# Single swaps in a minibinder against a 3'-5' exonuclease

The target is a 3'-5' exonuclease from Betaproteobacteria.

Target sequence: MNPDIILPPYPGILLSHVHLVQSLQEAEQAWGTLKNADVLGFDTESKPVFFKGQQSNGPHLIQLASDTEVFLFPILHAGQTTTVVKALLESPQILKVGFGLSDDHKRLHAKLGIMPNHVLDLSRAMREKGAGDLGAKTAVAQFFGMRLQKSKKVSTSNWAASPLNERQMKYAADDAQVALLVYRKWLALKALN

Starting binder sequence: MSEAARRRYRALLREHRDAVREAKFRQRDDGSYELTLVMAGGMAIVIYARDDDTLIRALEAVL

The predicted pose of the binder on its target:
């Protein structure tokens, strides 16, 4: 990607397609929508650690995205939602795709007893000028020629807040869905070669 | 992995050797599998799977 090119903004998901799951009934609706997916986008958010010696106690939010809908599962409601989230994340039939998921595995296991299965972590293996895992912003630029807007204020916000505000919801939803859409684009491009 | 799964794994990598630059398999402490692929285009992919069939299915999806 040429860094001198001004990229058009990535529109992202409409908030009307983002669902904050806070009850058993809402978890059952999420299950009904997601249970037969072939692939879901997957990400988490955690309250930031700002001081040395402060322990992270994330994740505080789990996101699962289809092509058209994103479901956000605040950890606050895990007593009502964990059965659904565990079933989806551990399903051998549904592929979960995300960016940089190694810490997410450890945290989900420690906090919720969830051992994600059938997971694809997308990473940029090599780049001419530097090493690093493929992130959502870089992936959107590379695969769609667009700029994903990533607010530092939102990314470092309190993800344990109840309820999440709309900027947090859109940010978290876009991060999860982008992984899925990049995966599908990558497969389509691979099939042309 | 079972012998059948190992045969399928090797066959897939052999069949797609132009698409996969490297493959590194390890079994994690909890018994699950981690398969790191470096694809010909340079993209690294990590597959996490809890059993043989899931690992093979995920590998088939990316090859």
């Amino acid at each position: 990607m040429n860094p001198d090119i001004i990229l058009p903004p990535y529109p992202g998901i409409l908030l009307s397609h983002v669902h904050l799951v806070q009850s058993l009934q809402e978890a059952e609706q999420a299950w009904g929508t997601l249970k037969n997916a072939d692939v879901l986008g997957f990400d988490t958010e955690s309250k930031p650690v700002f001081f040395k010696g402060q322990q992270s106690n994330g994740p505080h939010l789990i996101q699962l995205a289809s092509d058209t809908e994103v479901f956000l599962f605040p950890i606050l409601h895990a007593g009502q939602t964990t059965t659904v989230v565990k079933a989806l994340l551990e399903s051998p039939q549904i592929l979960k795709v995300g960016f940089g998921l190694s810490d997410d595995h450890k945290r989900l296991h420690a906090k919720l007893g969830i051992m994600p299965n059938h997971v694809l972590d997308l990473s940029r293996a090599m780049r001419e000028k530097g090493a690093g895992d493929l992130g959502a912003k870089t992936a959107v630029a590379q695969f769609f020629g667009m700029r994903l807007q990533k607010s530092k204020k939102v990314s470092t916000s309190n993800w344990a807040a109840s309820p999440l505000n709309e900027r947090q919801m859109k940010y978290a939803a876009d991060d999860a869905q982008v992984a899925l859409l990049v995966y599908r684009k990558w497969l389509a491009l691979k099939a042309l070669n | 992995m079972s012998e059948a799964a190992r045969r399928r794994y090797r066959a897939l990598l052999r069949e797609h050797r132009d698409a996969v630059r490297e493959a590194k398999f390890r079994q994690r402490d909890d018994g699950s599998y981690e398969l790191t692929l470096v694809m010909a285009g340079g993209m690294a992919i990590v597959i996490y799977a809890r059993d043989d069939d899931t690992l093979i299915r995920a590998l088939e999806a990316v090859l």

Every structure and binding outcome described here comes from computation, not from experiment.

## 1. Thr54 to Asn

The predicted change in binding for Thr54 to Asn is a large decrease. Thr54, in the binder's second helix, rests against target His118. The variant cannot be placed reliably on the target, so its contacts are unknown, but threonine's compact, branched shape may fit here in a way the more polar amide cannot. The starting design remains the incumbent.

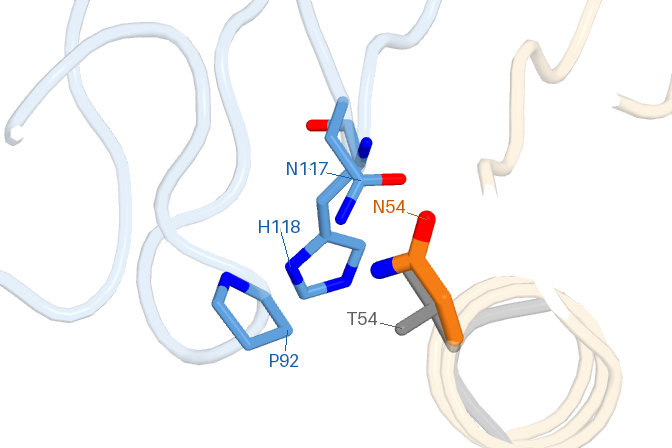
Thr54 to Asn, overlaid on the incumbent's pose near target Pro92, Asn117 and His118, with the old side chain gray, the new one orange and target residues blue. Dashes in these pictures mark polar contacts in a single prediction; the text follows the consensus of the predictions, so the two can differ.

## 2. Met43 to Gly

The computed verdict on Met43 to Gly is that binding holds steady. Met43, on the binder's third strand, touches target Leu122, Phe143 and Trp186. Glycine gives up these contacts, and binder Met39 also leaves Trp186. New backbone hydrogen bonds, from Gly43 to target Arg127 and from binder Ala44 to target Ala125, may compensate. The incumbent keeps methionine.

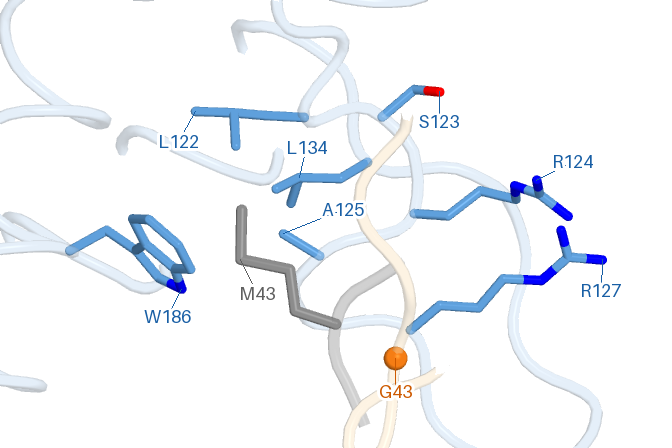
Met43 to Gly, with target residues including Leu122, Ala125, Arg127 and Trp186.

## 3. Ile45 to Leu

When it comes to Ile45 to Leu, predicted binding gets better. Both side chains reach from the binder's third strand to target Leu120 and Trp186, so the contacts alone do not explain the gain. Leucine branches farther from the backbone and may settle more comfortably into this hydrophobic patch. This variant becomes the incumbent.

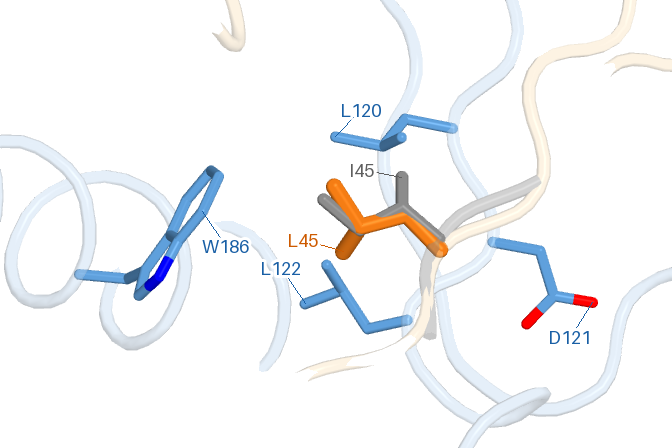
Ile45 to Leu, with target Leu120, Asp121, Leu122 and Trp186.

## 4. Glu34 to Ala

Modelled binding by the Glu34 to Ala variant resembles that of the incumbent. Glu34, on the binder's second strand, only grazes target Arg124, and alanine has no lasting contact, suggesting that this charge pair contributes little. Elsewhere, binder Leu45 gains contact with target Leu122, while binder Val46 loses contact with Arg124. The swap is dropped.

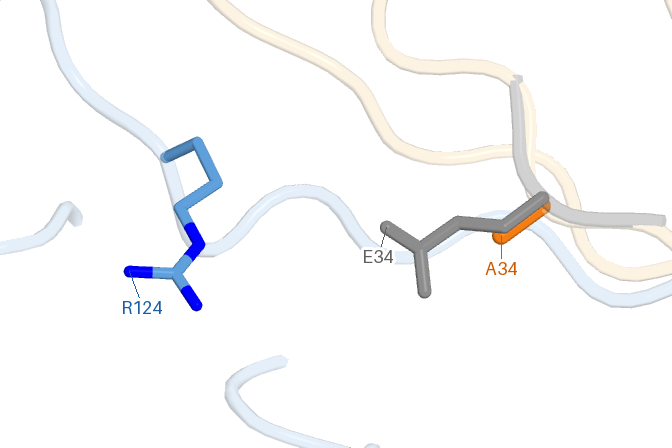
Glu34 to Ala, with target Arg124.

## 5. Arg50 to Asn

For Arg50 to Asn, the computed change in binding is an increase. Arg50, in a binder loop, forms a salt bridge with target Glu90, lies against target Met115 and Asn117, and hydrogen-bonds to Asn117 through its backbone. Asparagine loses the salt bridge, keeps the rest and adds a hydrogen bond to the backbone of Met115. A short side chain bonded to backbone may be worth more than a flexible ion pair. Asn50 joins Leu45 in the incumbent.

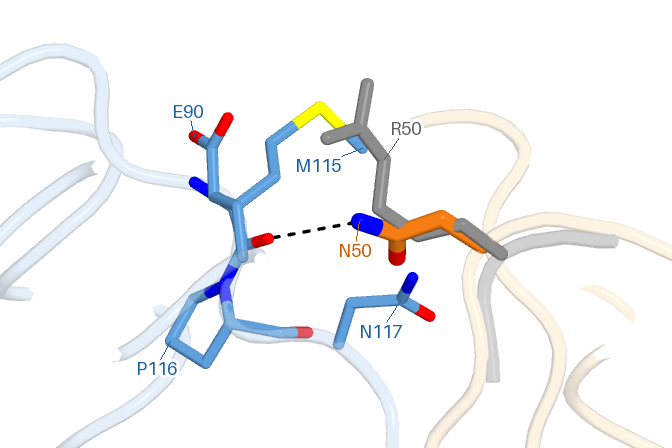
Arg50 to Asn, with target Glu90, Met115, Pro116 and Asn117.

## 6. Gln27 to Glu

The verdict on Gln27 to Glu is steady predicted binding. Neither residue makes lasting contact with the target from this site on the binder's first strand, so the added charge probably has no partner there. Gln27 stays.

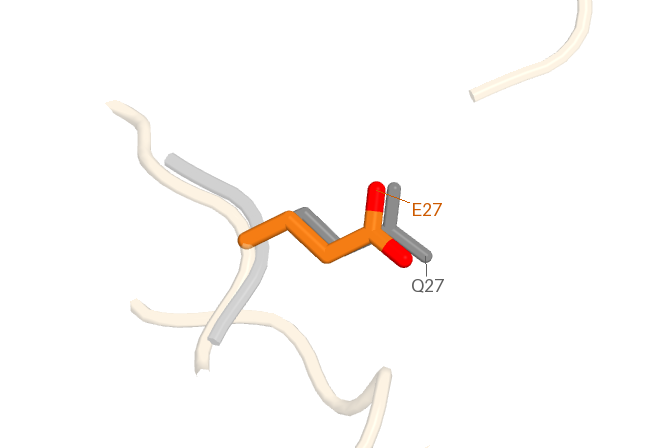
Gln27 to Glu, with no target residue near enough to draw.

## 7. Ile56 to Leu

With Ile56 to Leu, modelled binding stays where it was. This position in the binder's second helix does not engage the target with either isomer, which likely explains why moving the branch point matters little. The incumbent is unchanged.

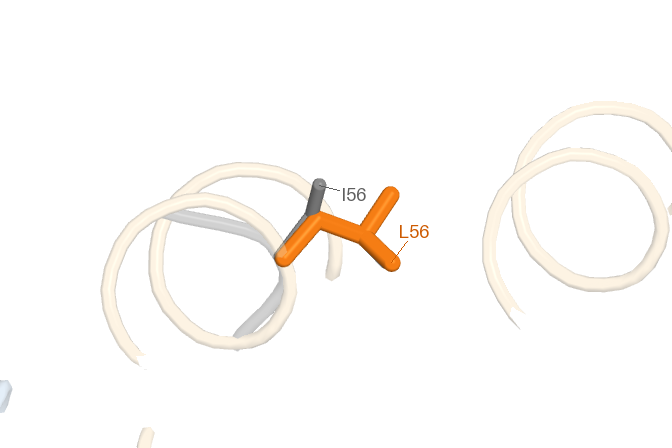
Ile56 to Leu, with no target residue within drawing range.

## 8. Ala61 to Met

Predicted binding by the Ala61 to Met variant is close to the incumbent's. Ala61, in the binder's second helix, brushes target Leu187 and Lys190, whereas the longer methionine reaches target Leu95. Binder Arg57 gains contact with target His118, but binder Asn50 no longer packs against target Met115. These changes may cancel, and the swap is not kept.

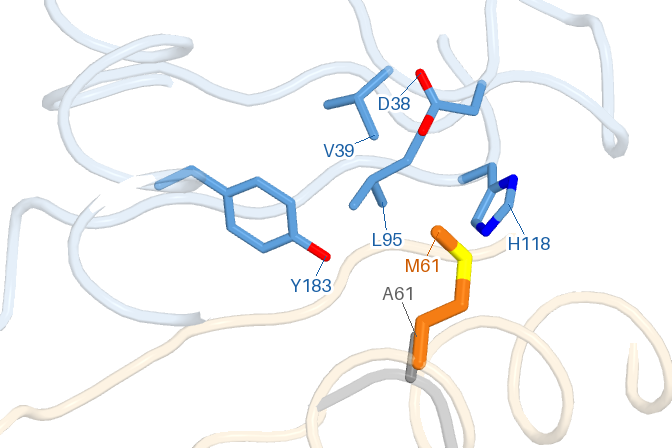
Ala61 to Met, with target residues including Leu95, His118 and Tyr183.

## 9. Asp30 to Phe

The expected change in binding for Asp30 to Phe is essentially none. Asp30, in a binder loop, leans on target Met115. The aromatic ring keeps that contact and extends to target His109, but covering more surface here brings no evident benefit. Asp30 is retained.

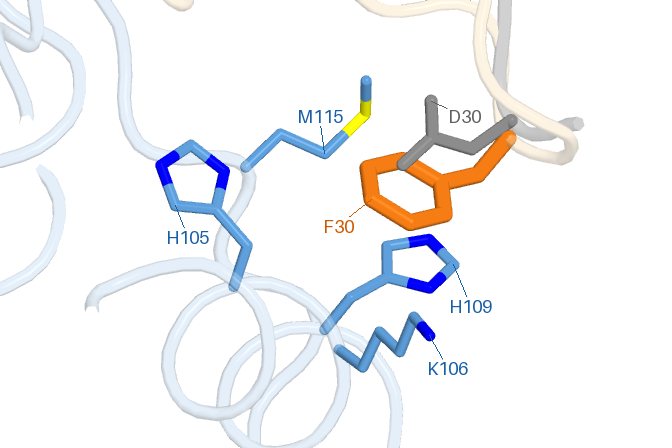
Asp30 to Phe, with target His105, Lys106, His109 and Met115.

## 10. Tyr48 to Met

The modelled verdict on Tyr48 to Met is unchanged binding. Tyr48, on the binder's third strand, sits against target His105 and Val119 and forms backbone hydrogen bonds with target His118 and Val119. Methionine preserves all of these and also touches target Leu101, so neither the ring nor its hydroxyl appears essential. The incumbent keeps tyrosine.

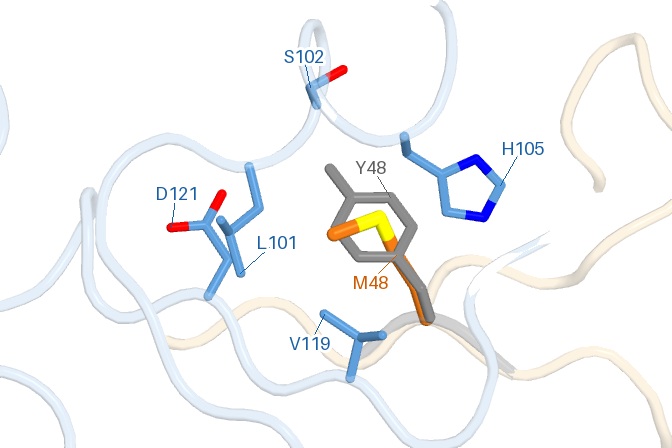
Tyr48 to Met, with target residues including Leu101, His105 and Val119.

## 11. Ala61 to Asp

As for Ala61 to Asp, predicted binding remains about level. In place of alanine's glancing contacts with target Leu187 and Lys190, aspartate hydrogen-bonds to target His118, which binder Arg57 now also touches. With alanine, methionine and aspartate faring alike, this helix position seems permissive. Ala61 stays.

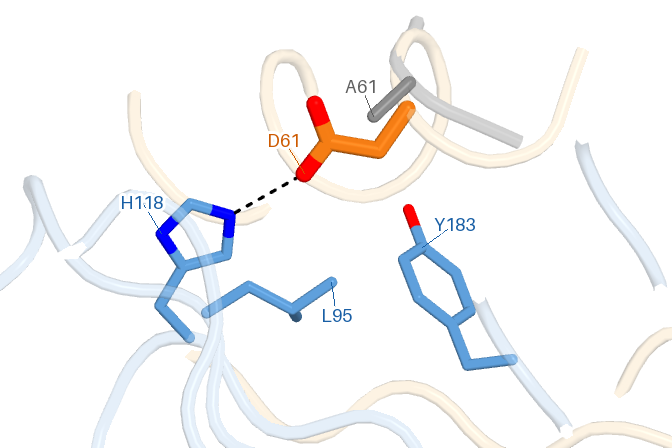
Ala61 to Asp, with target Leu95, His118 and Tyr183.

## 12. Ile47 to Lys

Computed binding by the Ile47 to Lys variant trails far behind the incumbent's. Ile47, on the binder's third strand, only skims target Val119 and Leu120, and the variant yields no trustworthy complex. Such light contacts do not explain so large a loss. Lysine may bury a charge in hydrophobic surroundings or unsettle the strand that pairs with the target. The swap is rejected.

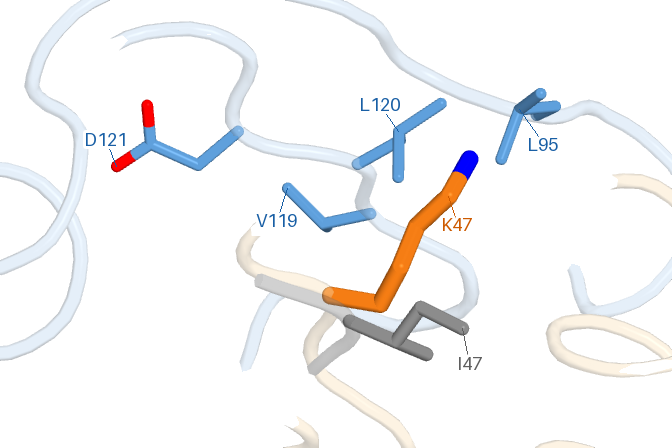
Ile47 to Lys, overlaid on the incumbent's pose, with target Leu95, Val119, Leu120 and Asp121.

## 13. Ala44 to Lys

The predicted change for Ala44 to Lys is negligible. In the incumbent, Ala44 on the third strand touches target Arg124 and shares a backbone hydrogen bond with it. Lysine keeps both interactions and reaches target Ala125, but brings a positive charge close to the arginine. Added packing may offset the repulsion, and Ala44 is retained.

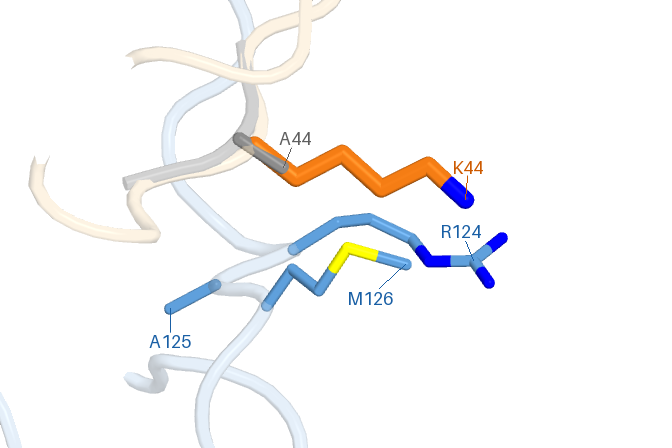
Ala44 to Lys, with target Arg124, Ala125 and Met126.

## 14. Asn50 to Asp

The computed verdict on Asn50 to Asp is greatly worsened binding. Binder Asn50 nestles against target Met115 and Asn117 and hydrogen-bonds to both, while the variant has no dependable placement. Unlike asparagine and arginine, aspartate cannot donate a side-chain hydrogen bond, and its charge may be repelled by target Glu90. Either could account for the loss. Asn50 stays.

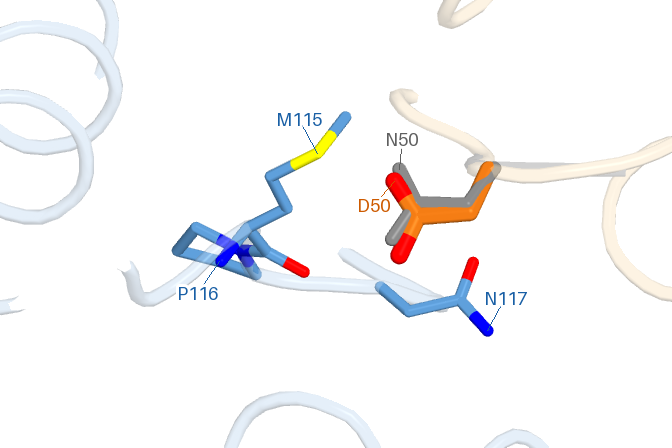
Asn50 to Asp, overlaid on the incumbent's pose, with target Met115, Pro116 and Asn117.

## 15. Val62 to Asn

When it comes to Val62 to Asn, modelled binding gets worse. Val62, in the binder's second helix, covers target Leu120 and Trp186. Asparagine instead touches and hydrogen-bonds to target Tyr183, while its backbone bonds to target Lys190. These polar interactions apparently fail to repay the lost hydrophobic packing, and the swap is dropped.

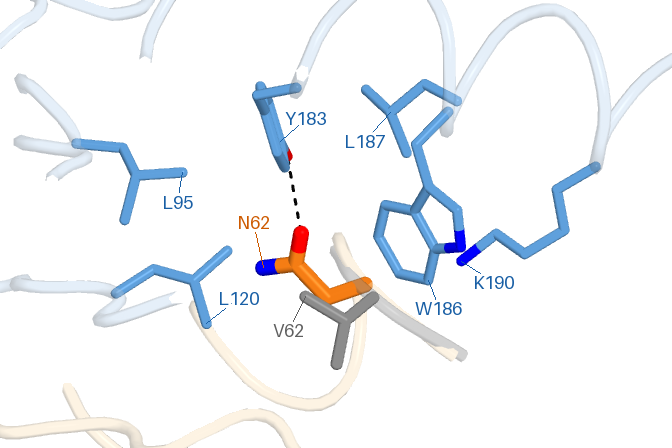
Val62 to Asn, with target residues including Leu120, Tyr183, Trp186 and Lys190.

## 16. Ala44 to Asp

Expected binding by the Ala44 to Asp variant resembles the incumbent's. Aspartate stays against target Arg124 and forms a salt bridge with it, but loses alanine's backbone hydrogen bond. Since neither lysine nor aspartate shifts the outcome, charge at this binder position seems to count for little. Alanine remains.

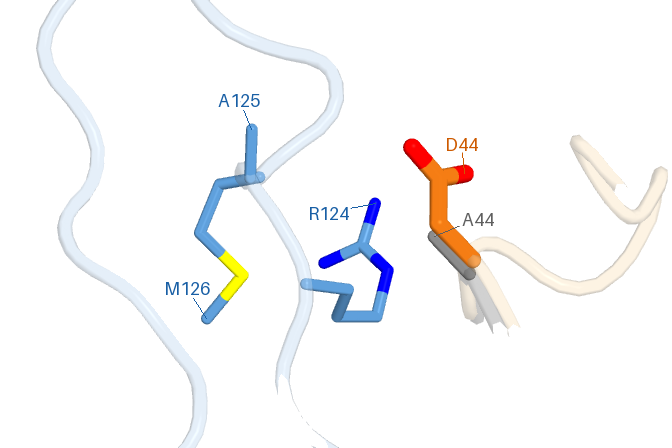
Ala44 to Asp, with target Arg124, Ala125 and Met126.

## 17. Val62 to Leu

For Val62 to Leu, no appreciable change in binding is predicted. Leucine keeps valine's contact with target Trp186, loses target Leu120 and gains a hydrogen bond from its backbone to target Lys190. Binder Arg57 also loses its bond to the backbone of target Pro92. Set beside the asparagine variant, this suggests that a nonpolar side chain against Trp186 matters more than its exact shape. Val62 is kept.

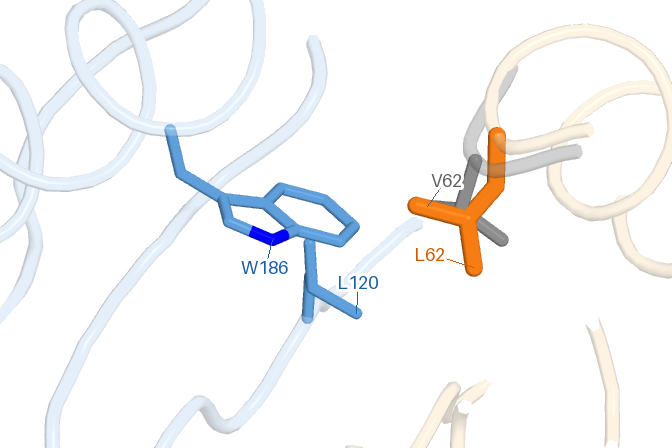
Val62 to Leu, with target Leu120 and Trp186.

## Final design and what the target favors

The best design overall carries Ile45 to Leu and Arg50 to Asn, and its predicted binding is far better than that of the start.

Final binder sequence: MSEAARRRYRALLREHRDAVREAKFRQRDDGSYELTLVMAGGMALVIYANDDDTLIRALEAVL

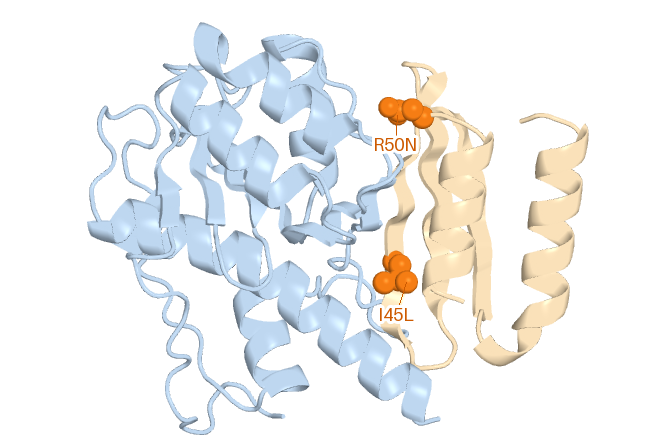
The final complex, with the target pale blue, the binder pale orange, and binder Leu45 and Asn50 as orange spheres.

The predictions favor a binder strand that pairs with the target's backbone, with binder Ala44, Val46 and Tyr48 bonding to target Arg124, Asp121, Val119 and His118. Beside it, the target patch of Leu120, Leu122 and Trp186 calls for nonpolar side chains: leucine over isoleucine at binder position 45, and valine or leucine at 62. At binder position 50, a neutral amide that can bond to the backbone of target Met115 fares best of the residues tried.

The predictions also favor keeping binder Ile47 and Thr54, modest as their contacts look. The binder swaps to avoid are lysine at 47, aspartate at 50, asparagine at 54 and, less severely, asparagine at 62. Positions 27, 30, 34, 43, 44, 48, 56 and 61 tolerate the swaps tried without a predicted gain, even where a new contact forms.